# Designing a minibinder against a bacterial DUF4242 domain-containing protein

The target is a DUF4242 domain-containing protein from bacteria.

Target sequence: MEEEIKLMPYEQAKKIVAEIVDEEHLTEPNLRIFTVYADKGESICWFDAEEMLKEAGVKKLEDAYDFILHQIPDWRD

Starting binder sequence: SSELVEEIKKEIKEFFAEHPKIKRLFINLAKKLKSKPWAKRLLENIFRHLYRKVEKILSSDELKEFRKAMKEVVKEFENREDLENFVKSLQ

Predicted structure:
Amino acid sequence: MEEEIKLMPYEQAKKIVAEIVDEEHLTEPNLRIFTVYADKGESICWFDAEEMLKEAGVKKLEDAYDFILHQIPDWRD
Amino acid sequence: SSELVEEIKKEIKEFFAEHPKIKRLFINLAKKLKSKPWAKRLLENIFRHLYRKVEKILSSDELKEFRKAMKEVVKEFENREDLENFVKSLQ
């Protein structure tokens, strides 16, 4: 009945996330996204940049970093 | 081109063969209307993975065509029958 995306525990996210990058979405031009990368450049997930900043209540990615670490879906193998 | 679209779908299948938990999650998310947006987000993360493998190899023009073909795959998967057929091909 409940199908929800489980979120990665924060302490795990802190260990595996190497970088969060502001970049353009591949298939929607002019859409800014925040892509979350593990080491060696493996992409973990992404978020709409404007929506994420609004949800975090901040204006810059660097101020949203910790909030984003709480939002990472736990879907890695 | 349609050839590139089919190549991207082949690459997605190869990714799923290497990542069975992600494959299973994609299938489950794609089956339900409420979770289709998550299936799309997962697919678009796979696109980032594929793009990063080729972005140092392909020319600027080739990368533009790759992104256009990715957009065509997204459009195809918005069609219920096409998405269902793709999901069946994974199983």
């Amino acid at each position: 009945m409940e199908e929800e995306i489980k979120l990665m525990p924060y302490e795990q996210a802190k260990k595996i996330v190497a970088e969060i990058v502001d970049e353009e979405h591949l298939t929607e031009p002019n859409l800014r996204i925040f892509t979350v990368y593990a080491d060696k450049g493996e992409s973990i997930c992404w978020f709409d940049a404007e929506e994420m900043l609004k949800e975090a209540g901040v204006k810059k990615l660097e101020d949203a970093y910790d909030f984003i670490l709480h939002q990472i879906p736990d879907w890695r193998d | 081109s349609s050839e590139l679209v089919e190549e991207i779908k082949k690459e997605i299948k190869e990714f799923f063969a290497e990542h069975p938990k992600i494959k299973r999650l994609f299938i489950n998310l794609a089956k339900k209307l409420k979770s289709k947006p998550w299936a799309k987000r997962l697919l678009e993360n796979i696109f980032r993975h594929l793009y990063r493998k080729v972005e140092k190899i392909l020319s600027s023009d080739e990368l533009k065509e790759f992104r256009k073909a990715m957009k065509e795959v997204v459009k195809e998967f918005e069609n219920r029958e096409d998405l269902e057929n793709f999901v069946k091909s994974l199983q």

Every structure and outcome here comes from comparing computer predictions, and none has been measured.

## The contacts around target H25 and L26

Does changing R to K at position 67 disrupt the binder's association with the target? In the starting design, our first parent sequence, R67 forms a salt bridge with target E24, hydrogen-bonds to the backbone of H25 and L26, and lies against L26.

Yes, predicted association is severely disrupted. K67 only grazes L26, and new contacts from binder E44 and V74 to target T27 do not compensate. Lysine keeps the charge, so the likely loss is arginine's reach and its broad guanidinium group, which can serve several acceptors at once.

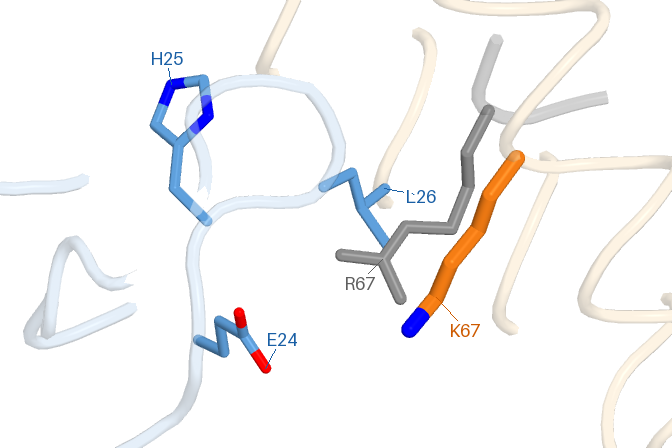
R to K at position 67 is shown with target E24, H25 and L26, with the old side chain gray, the new one orange and target residues blue. These views use one predicted model apiece and draw its polar contacts as dashes; the text goes by what most predictions agree on, which may be fewer bonds.

Would E to I at position 44 count as an affinity-maturing mutation? Binder E44, in the third helix, hydrogen-bonds to target H25 and rests against H25 and W46.

No, predicted affinity erodes sharply. The complex cannot be modelled with confidence, so there are no new contacts to read. Isoleucine cannot make the hydrogen bond, which may matter in this parent sequence, but the cause is uncertain.

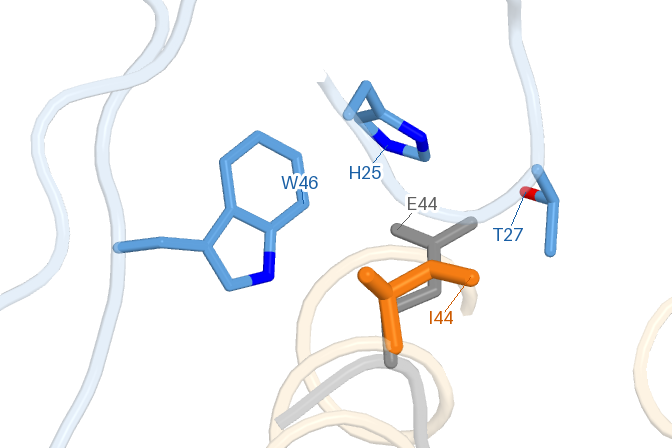
E to I at position 44 is shown with target H25, T27 and W46.

## The target's N-terminus and the surface around W75

Suppose we introduce K to G at position 34, where the binder's lysine has no lasting contact with the target. What happens to binding?

Predicted binding decreases. G34 just brushes target E2, and the contacts do not explain the loss. Glycine's flexibility may loosen the third helix, which carries much of the interface.

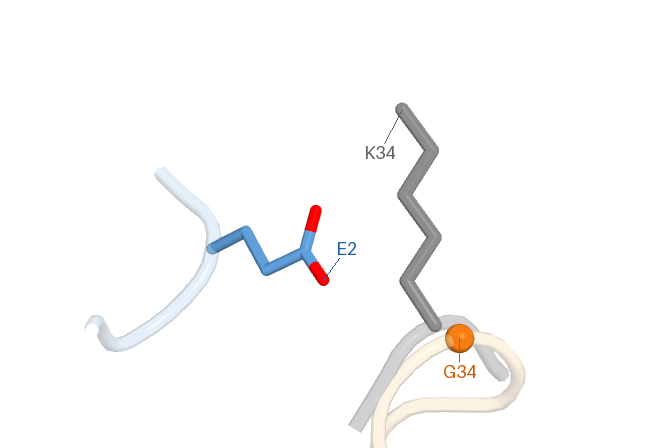
K to G at position 34 is shown with target E2.

Do N to P at position 28, L to Y at position 42 and F to L at position 47 together make the binder stickier? Binder N28 grazes target E3, L42 sits against W75, and F47 against T27.

No, it is predicted to be far less sticky, with no reliable bound arrangement. Proline could distort the second helix, tyrosine could crowd W75, and leucine could cover T27 less well. This trial cannot separate those possibilities.

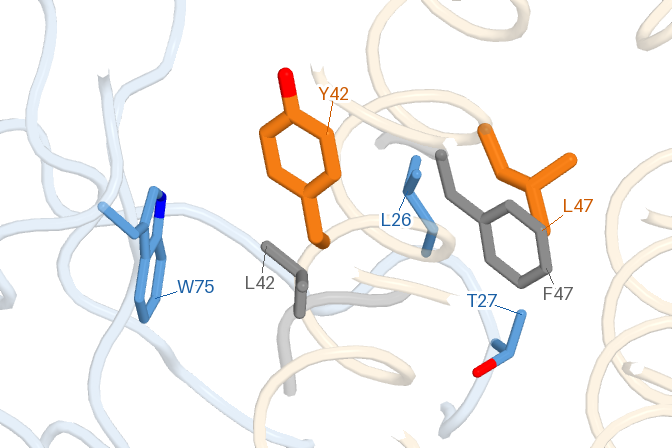
L to Y at position 42 and F to L at position 47 are shown with target L26, T27 and W75.

Is association disrupted by I to Q at position 22, L to I at position 25 and R to M at position 41? Binder I22 lightly touches target W75 and D77, while L25 leans on W75. R41 lies against W46 and hydrogen-bonds to it through both backbone and side chain.

No, predicted association is promoted, and all three mutations enter the parent sequence. Q22 settles against W75 and forms a backbone hydrogen bond to D77, while I25 stays on W75. M41 keeps its backbone bond and now touches target W46, F47 and W75. Binder K21 also gains contacts with D74 and W75. A flexible, nonpolar methionine plausibly suits this aromatic cluster, though the credit belongs to the set.

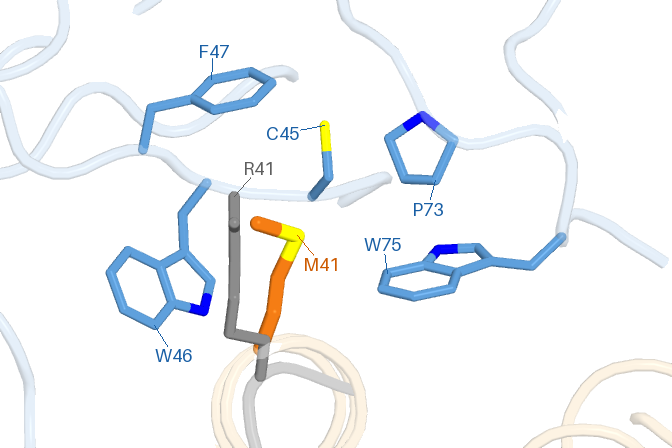
R to M at position 41 is shown with target C45, W46, F47, P73 and W75.

## The middle of the binder's third helix

Would E to R at position 44 mature affinity? In the present parent sequence, binder E44 rests against target H25 and W46 and hydrogen-bonds to T27.

No, predicted affinity falls steeply. R44 still touches H25 and W46, but the T27 bond goes. So do the contacts of binder K21 with the D74 backbone and F47 with T27, and the salt bridge from R67 to E24. Such scattered losses suggest that a long, positive side chain here shifts the whole binder.

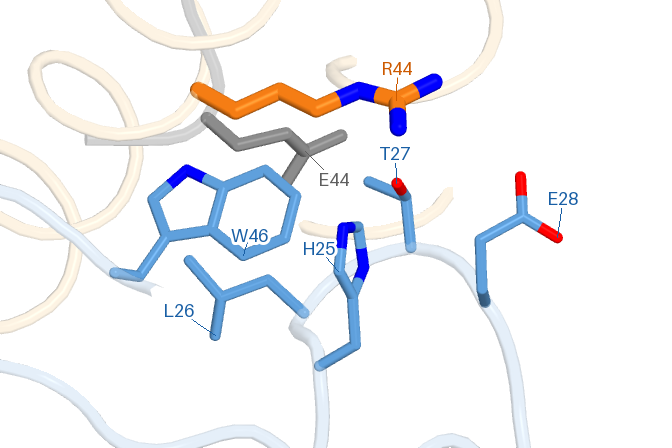
E to R at position 44 is shown with target H25, L26, T27, E28 and W46.

What happens to binding with E to D at position 44, R to F at position 48 and R to L at position 52? Binder E44 contacts target H25, T27 and W46. R48 lies across E23, L26, Y37 and S43, with a salt bridge to E23 and a hydrogen bond to the E24 backbone. R52 touches Y37 and bonds to the G41 backbone.

Predicted binding drops heavily. D44 bonds to H25 and touches W46, F48 keeps only the packing on L26, Y37 and S43, and L52 hardly reaches G41. Binder K21, Q22 and M41 also lose contacts, although Q22 adds a bond to D77. Removing R48's polar links is a plausible cause, but it is not tested alone.

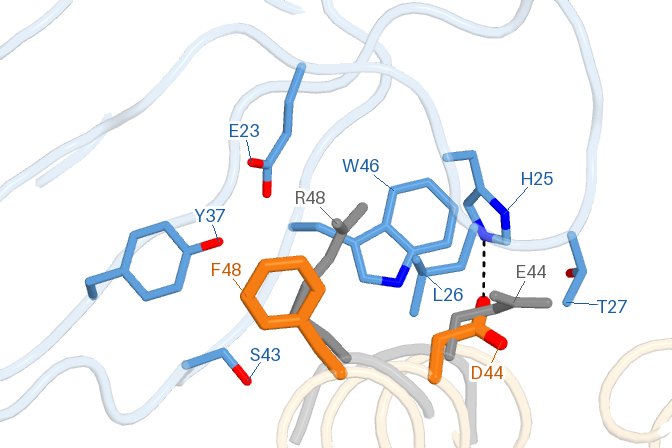
R to F at position 48 and E to D at position 44 are shown with target E23, H25, L26, T27, Y37, S43 and W46.

## The binder's loops and the strand at target S43

Does K to R at position 32 make the binder stickier? K32 sits in a binder loop, against target E3.

No, it is predicted to be about equally sticky, and the parent sequence stays. R32 only skims E3, while binder Q22 gains a hydrogen bond to D77. This peripheral site seems to accept either positive side chain.

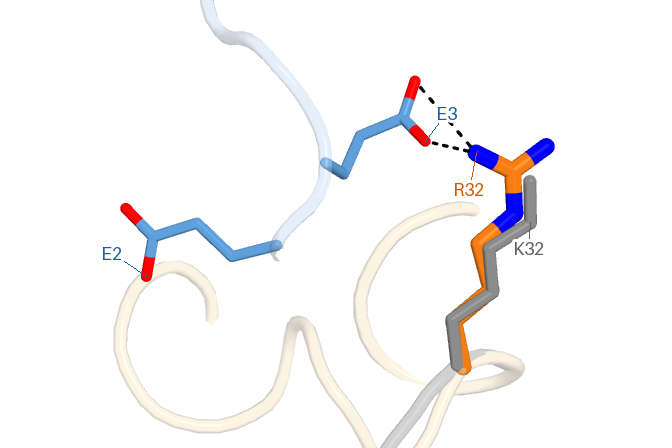
K to R at position 32 is shown with target E2 and E3.

Does H to N at position 49 disrupt association? Binder H49, in the third helix, makes only glancing contact with target S43.

No, association is predicted to improve, and N49 joins the parent sequence. It fits against S43 and hydrogen-bonds to its backbone, although binder N45 gives up its own backbone bond to S43 and V74 leaves target T27. The compact amide probably meets the strand's backbone more easily than a histidine ring does.

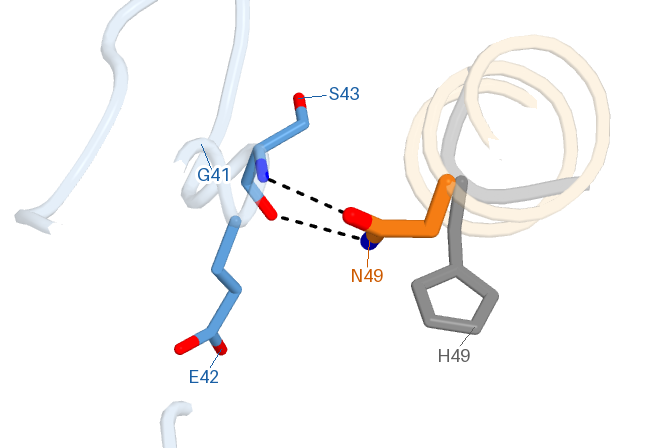
H to N at position 49 is shown with target G41, E42 and S43.

Would H to N at position 19, L to F at position 29 and K to E at position 40 together mature affinity? Binder H19 rests on target D77, L29 rests on I5, and K40 forms a salt bridge with E28.

No, modelled affinity erodes. N19 scarcely touches D77, F29 stays on I5, and E40 merely brushes W46. Binder K21 loses its packing on D77, while E44 and V74 gain contacts at L26 and T27. A looser hold on D77 or the charge reversal near E28 could contribute, but neither is isolated.

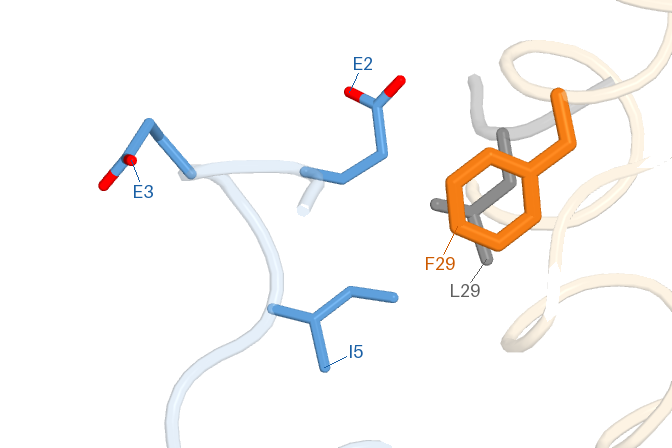
L to F at position 29 is shown with target E2, E3 and I5.

Suppose we introduce R to Y at position 52, where the binder's arginine touches target Y37 and G41 and bonds to the G41 backbone. What happens to binding?

Predicted binding stays put, as does the parent sequence. Y52 lies against target K40 and G41 without the hydrogen bond. The new packing may roughly offset what is lost.

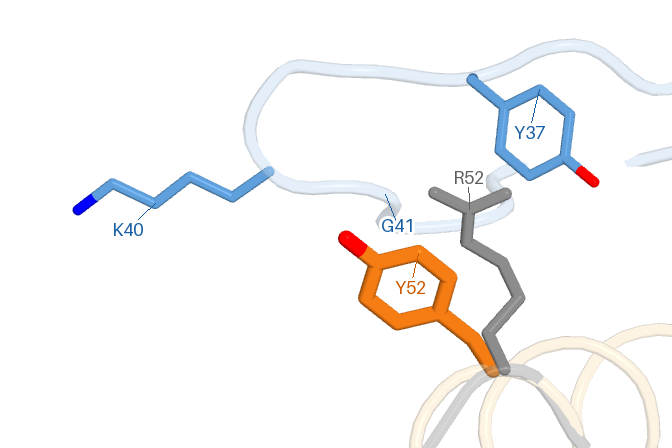
R to Y at position 52 is shown with target Y37, K40 and G41.

## The target's C-terminal tail and the surface around W46

Does K to E at position 21 make the binder stickier? Binder K21 forms a salt bridge with target D74, bonds to its backbone, lies along W75 and D77, and bonds to D77 through its own backbone.

No, the prediction is far less sticky. Of these contacts, E21 keeps only the backbone bond to D77, and it brings a negative charge close to that aspartate. The acidic tail probably repels it where it attracted lysine.

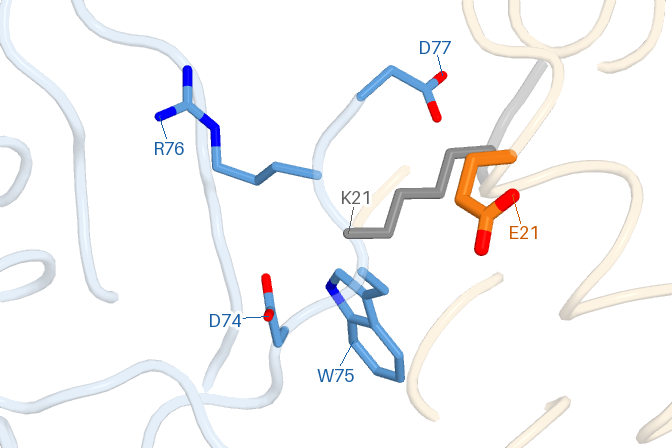
K to E at position 21 is shown with target D74, W75, R76 and D77.

Does E to I at position 44 disrupt association in the present parent sequence? Binder E44 now hydrogen-bonds to target H25 and T27 and rests against H25 and W46.

No, this time predicted association is promoted, and I44 is carried forward. It keeps the packing on H25 and W46 without the hydrogen bonds, and binder S35 comes to touch target E4.

The same mutation fared very badly before the changes at positions 22, 25, 41 and 49. Perhaps these now hold the binder well enough for nonpolar packing to outweigh glutamate's bonds. A mutation's effect can depend on the sequence around it.

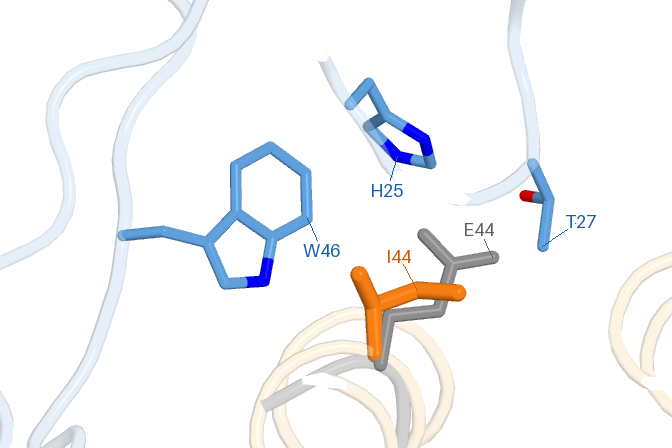
E to I at position 44 is shown with target H25, T27 and W46.

Would L to R at position 42 be an affinity-maturing mutation? Binder L42 sits against target W75.

No, predicted affinity erodes badly, and no dependable complex emerges. A long, charged side chain probably fits poorly into the nonpolar packing around W75. The earlier set with tyrosine here also loses its bound arrangement, consistent with a snug site.

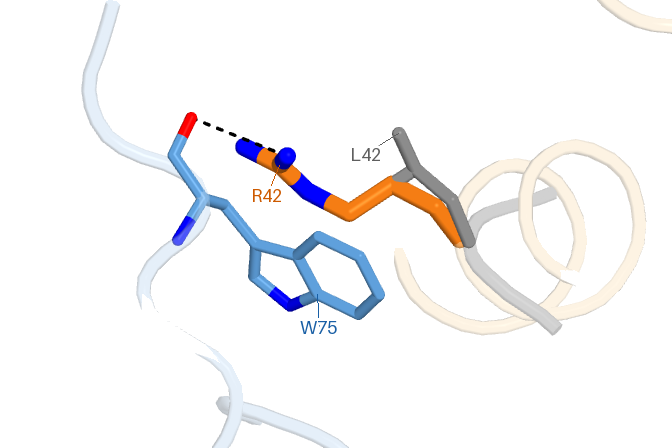
L to R at position 42 is shown with target W75.

What happens to binding if we combine K to M at position 21, M to K at position 41 and M to I at position 70? Binder K21 holds target D74, W75 and D77. M41 touches W46, F47 and W75, and M70 grazes L26 and T27.

Predicted binding decreases greatly. M21 keeps W75 and D77 but loses D74. K41 adds a bond to the W46 backbone but leaves F47 and W75, while I70 settles on T27. Binder Q22 and S35 lose their contacts too. The missing salt bridge and thinner aromatic packing are both plausible causes.

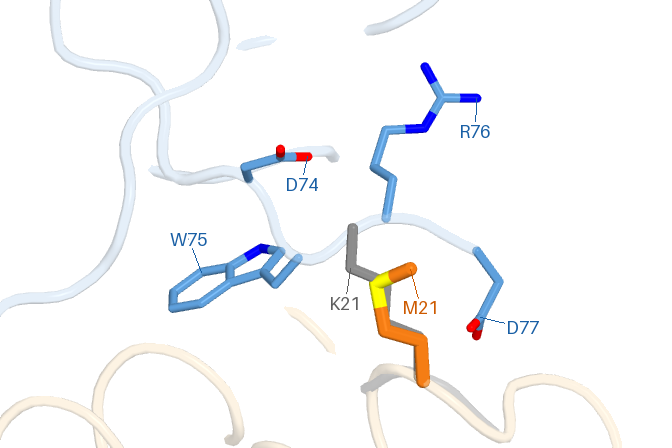
K to M at position 21 is shown with target D74, W75, R76 and D77.

Does K to Y at position 40 make the binder stickier? In this parent sequence, binder K40 has no persistent contact with the target.

No, predicted stickiness is about the same, and the mutation is not kept. Y40 hydrogen-bonds to target H25 and lies against W46, while binder S35 loses E4. Extra contacts need not bring a net gain.

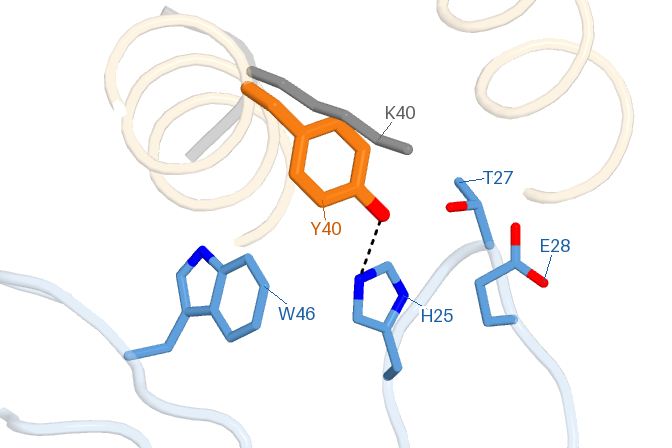
K to Y at position 40 is shown with target H25, T27, E28 and W46.

## What the target wants from a binder

The best design carries I to Q at position 22, L to I at position 25, R to M at position 41, E to I at position 44 and H to N at position 49. It is predicted to bind far better than the start, with a confidently modelled interface.

Final binder sequence: SSELVEEIKKEIKEFFAEHPKQKRIFINLAKKLKSKPWAKMLLINIFRNLYRKVEKILSSDELKEFRKAMKEVVKEFENREDLENFVKSLQ

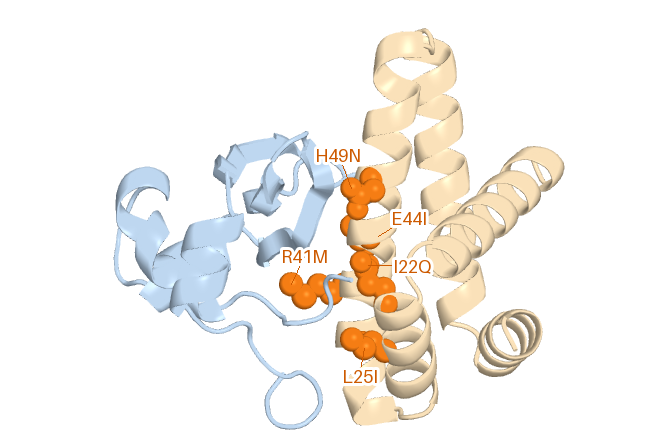
The whole final complex is shown with the target pale blue, the binder pale orange and side chains that differ from the start as orange spheres.

The predictions favor nonpolar side chains around target W46, F47 and W75, supplied by binder I25, W38, M41 and L42, with Q22 alongside. Isoleucine at position 44 helps only once the other retained mutations are present. Along the target strand from S43 to C45, the favored design uses small amides, N45 and N49, to bond with the backbone.

Acidic patches favor well-placed positive groups: binder K21 at target D74, R67 at E24 and, on less direct evidence, R48 at E23. Positions 32, 40 and 52 each tolerate the substitution tried alone there.

The predictions argue against glutamate at position 21, glycine at 34, arginine at 42 or 44, and even the seemingly conservative lysine at 67.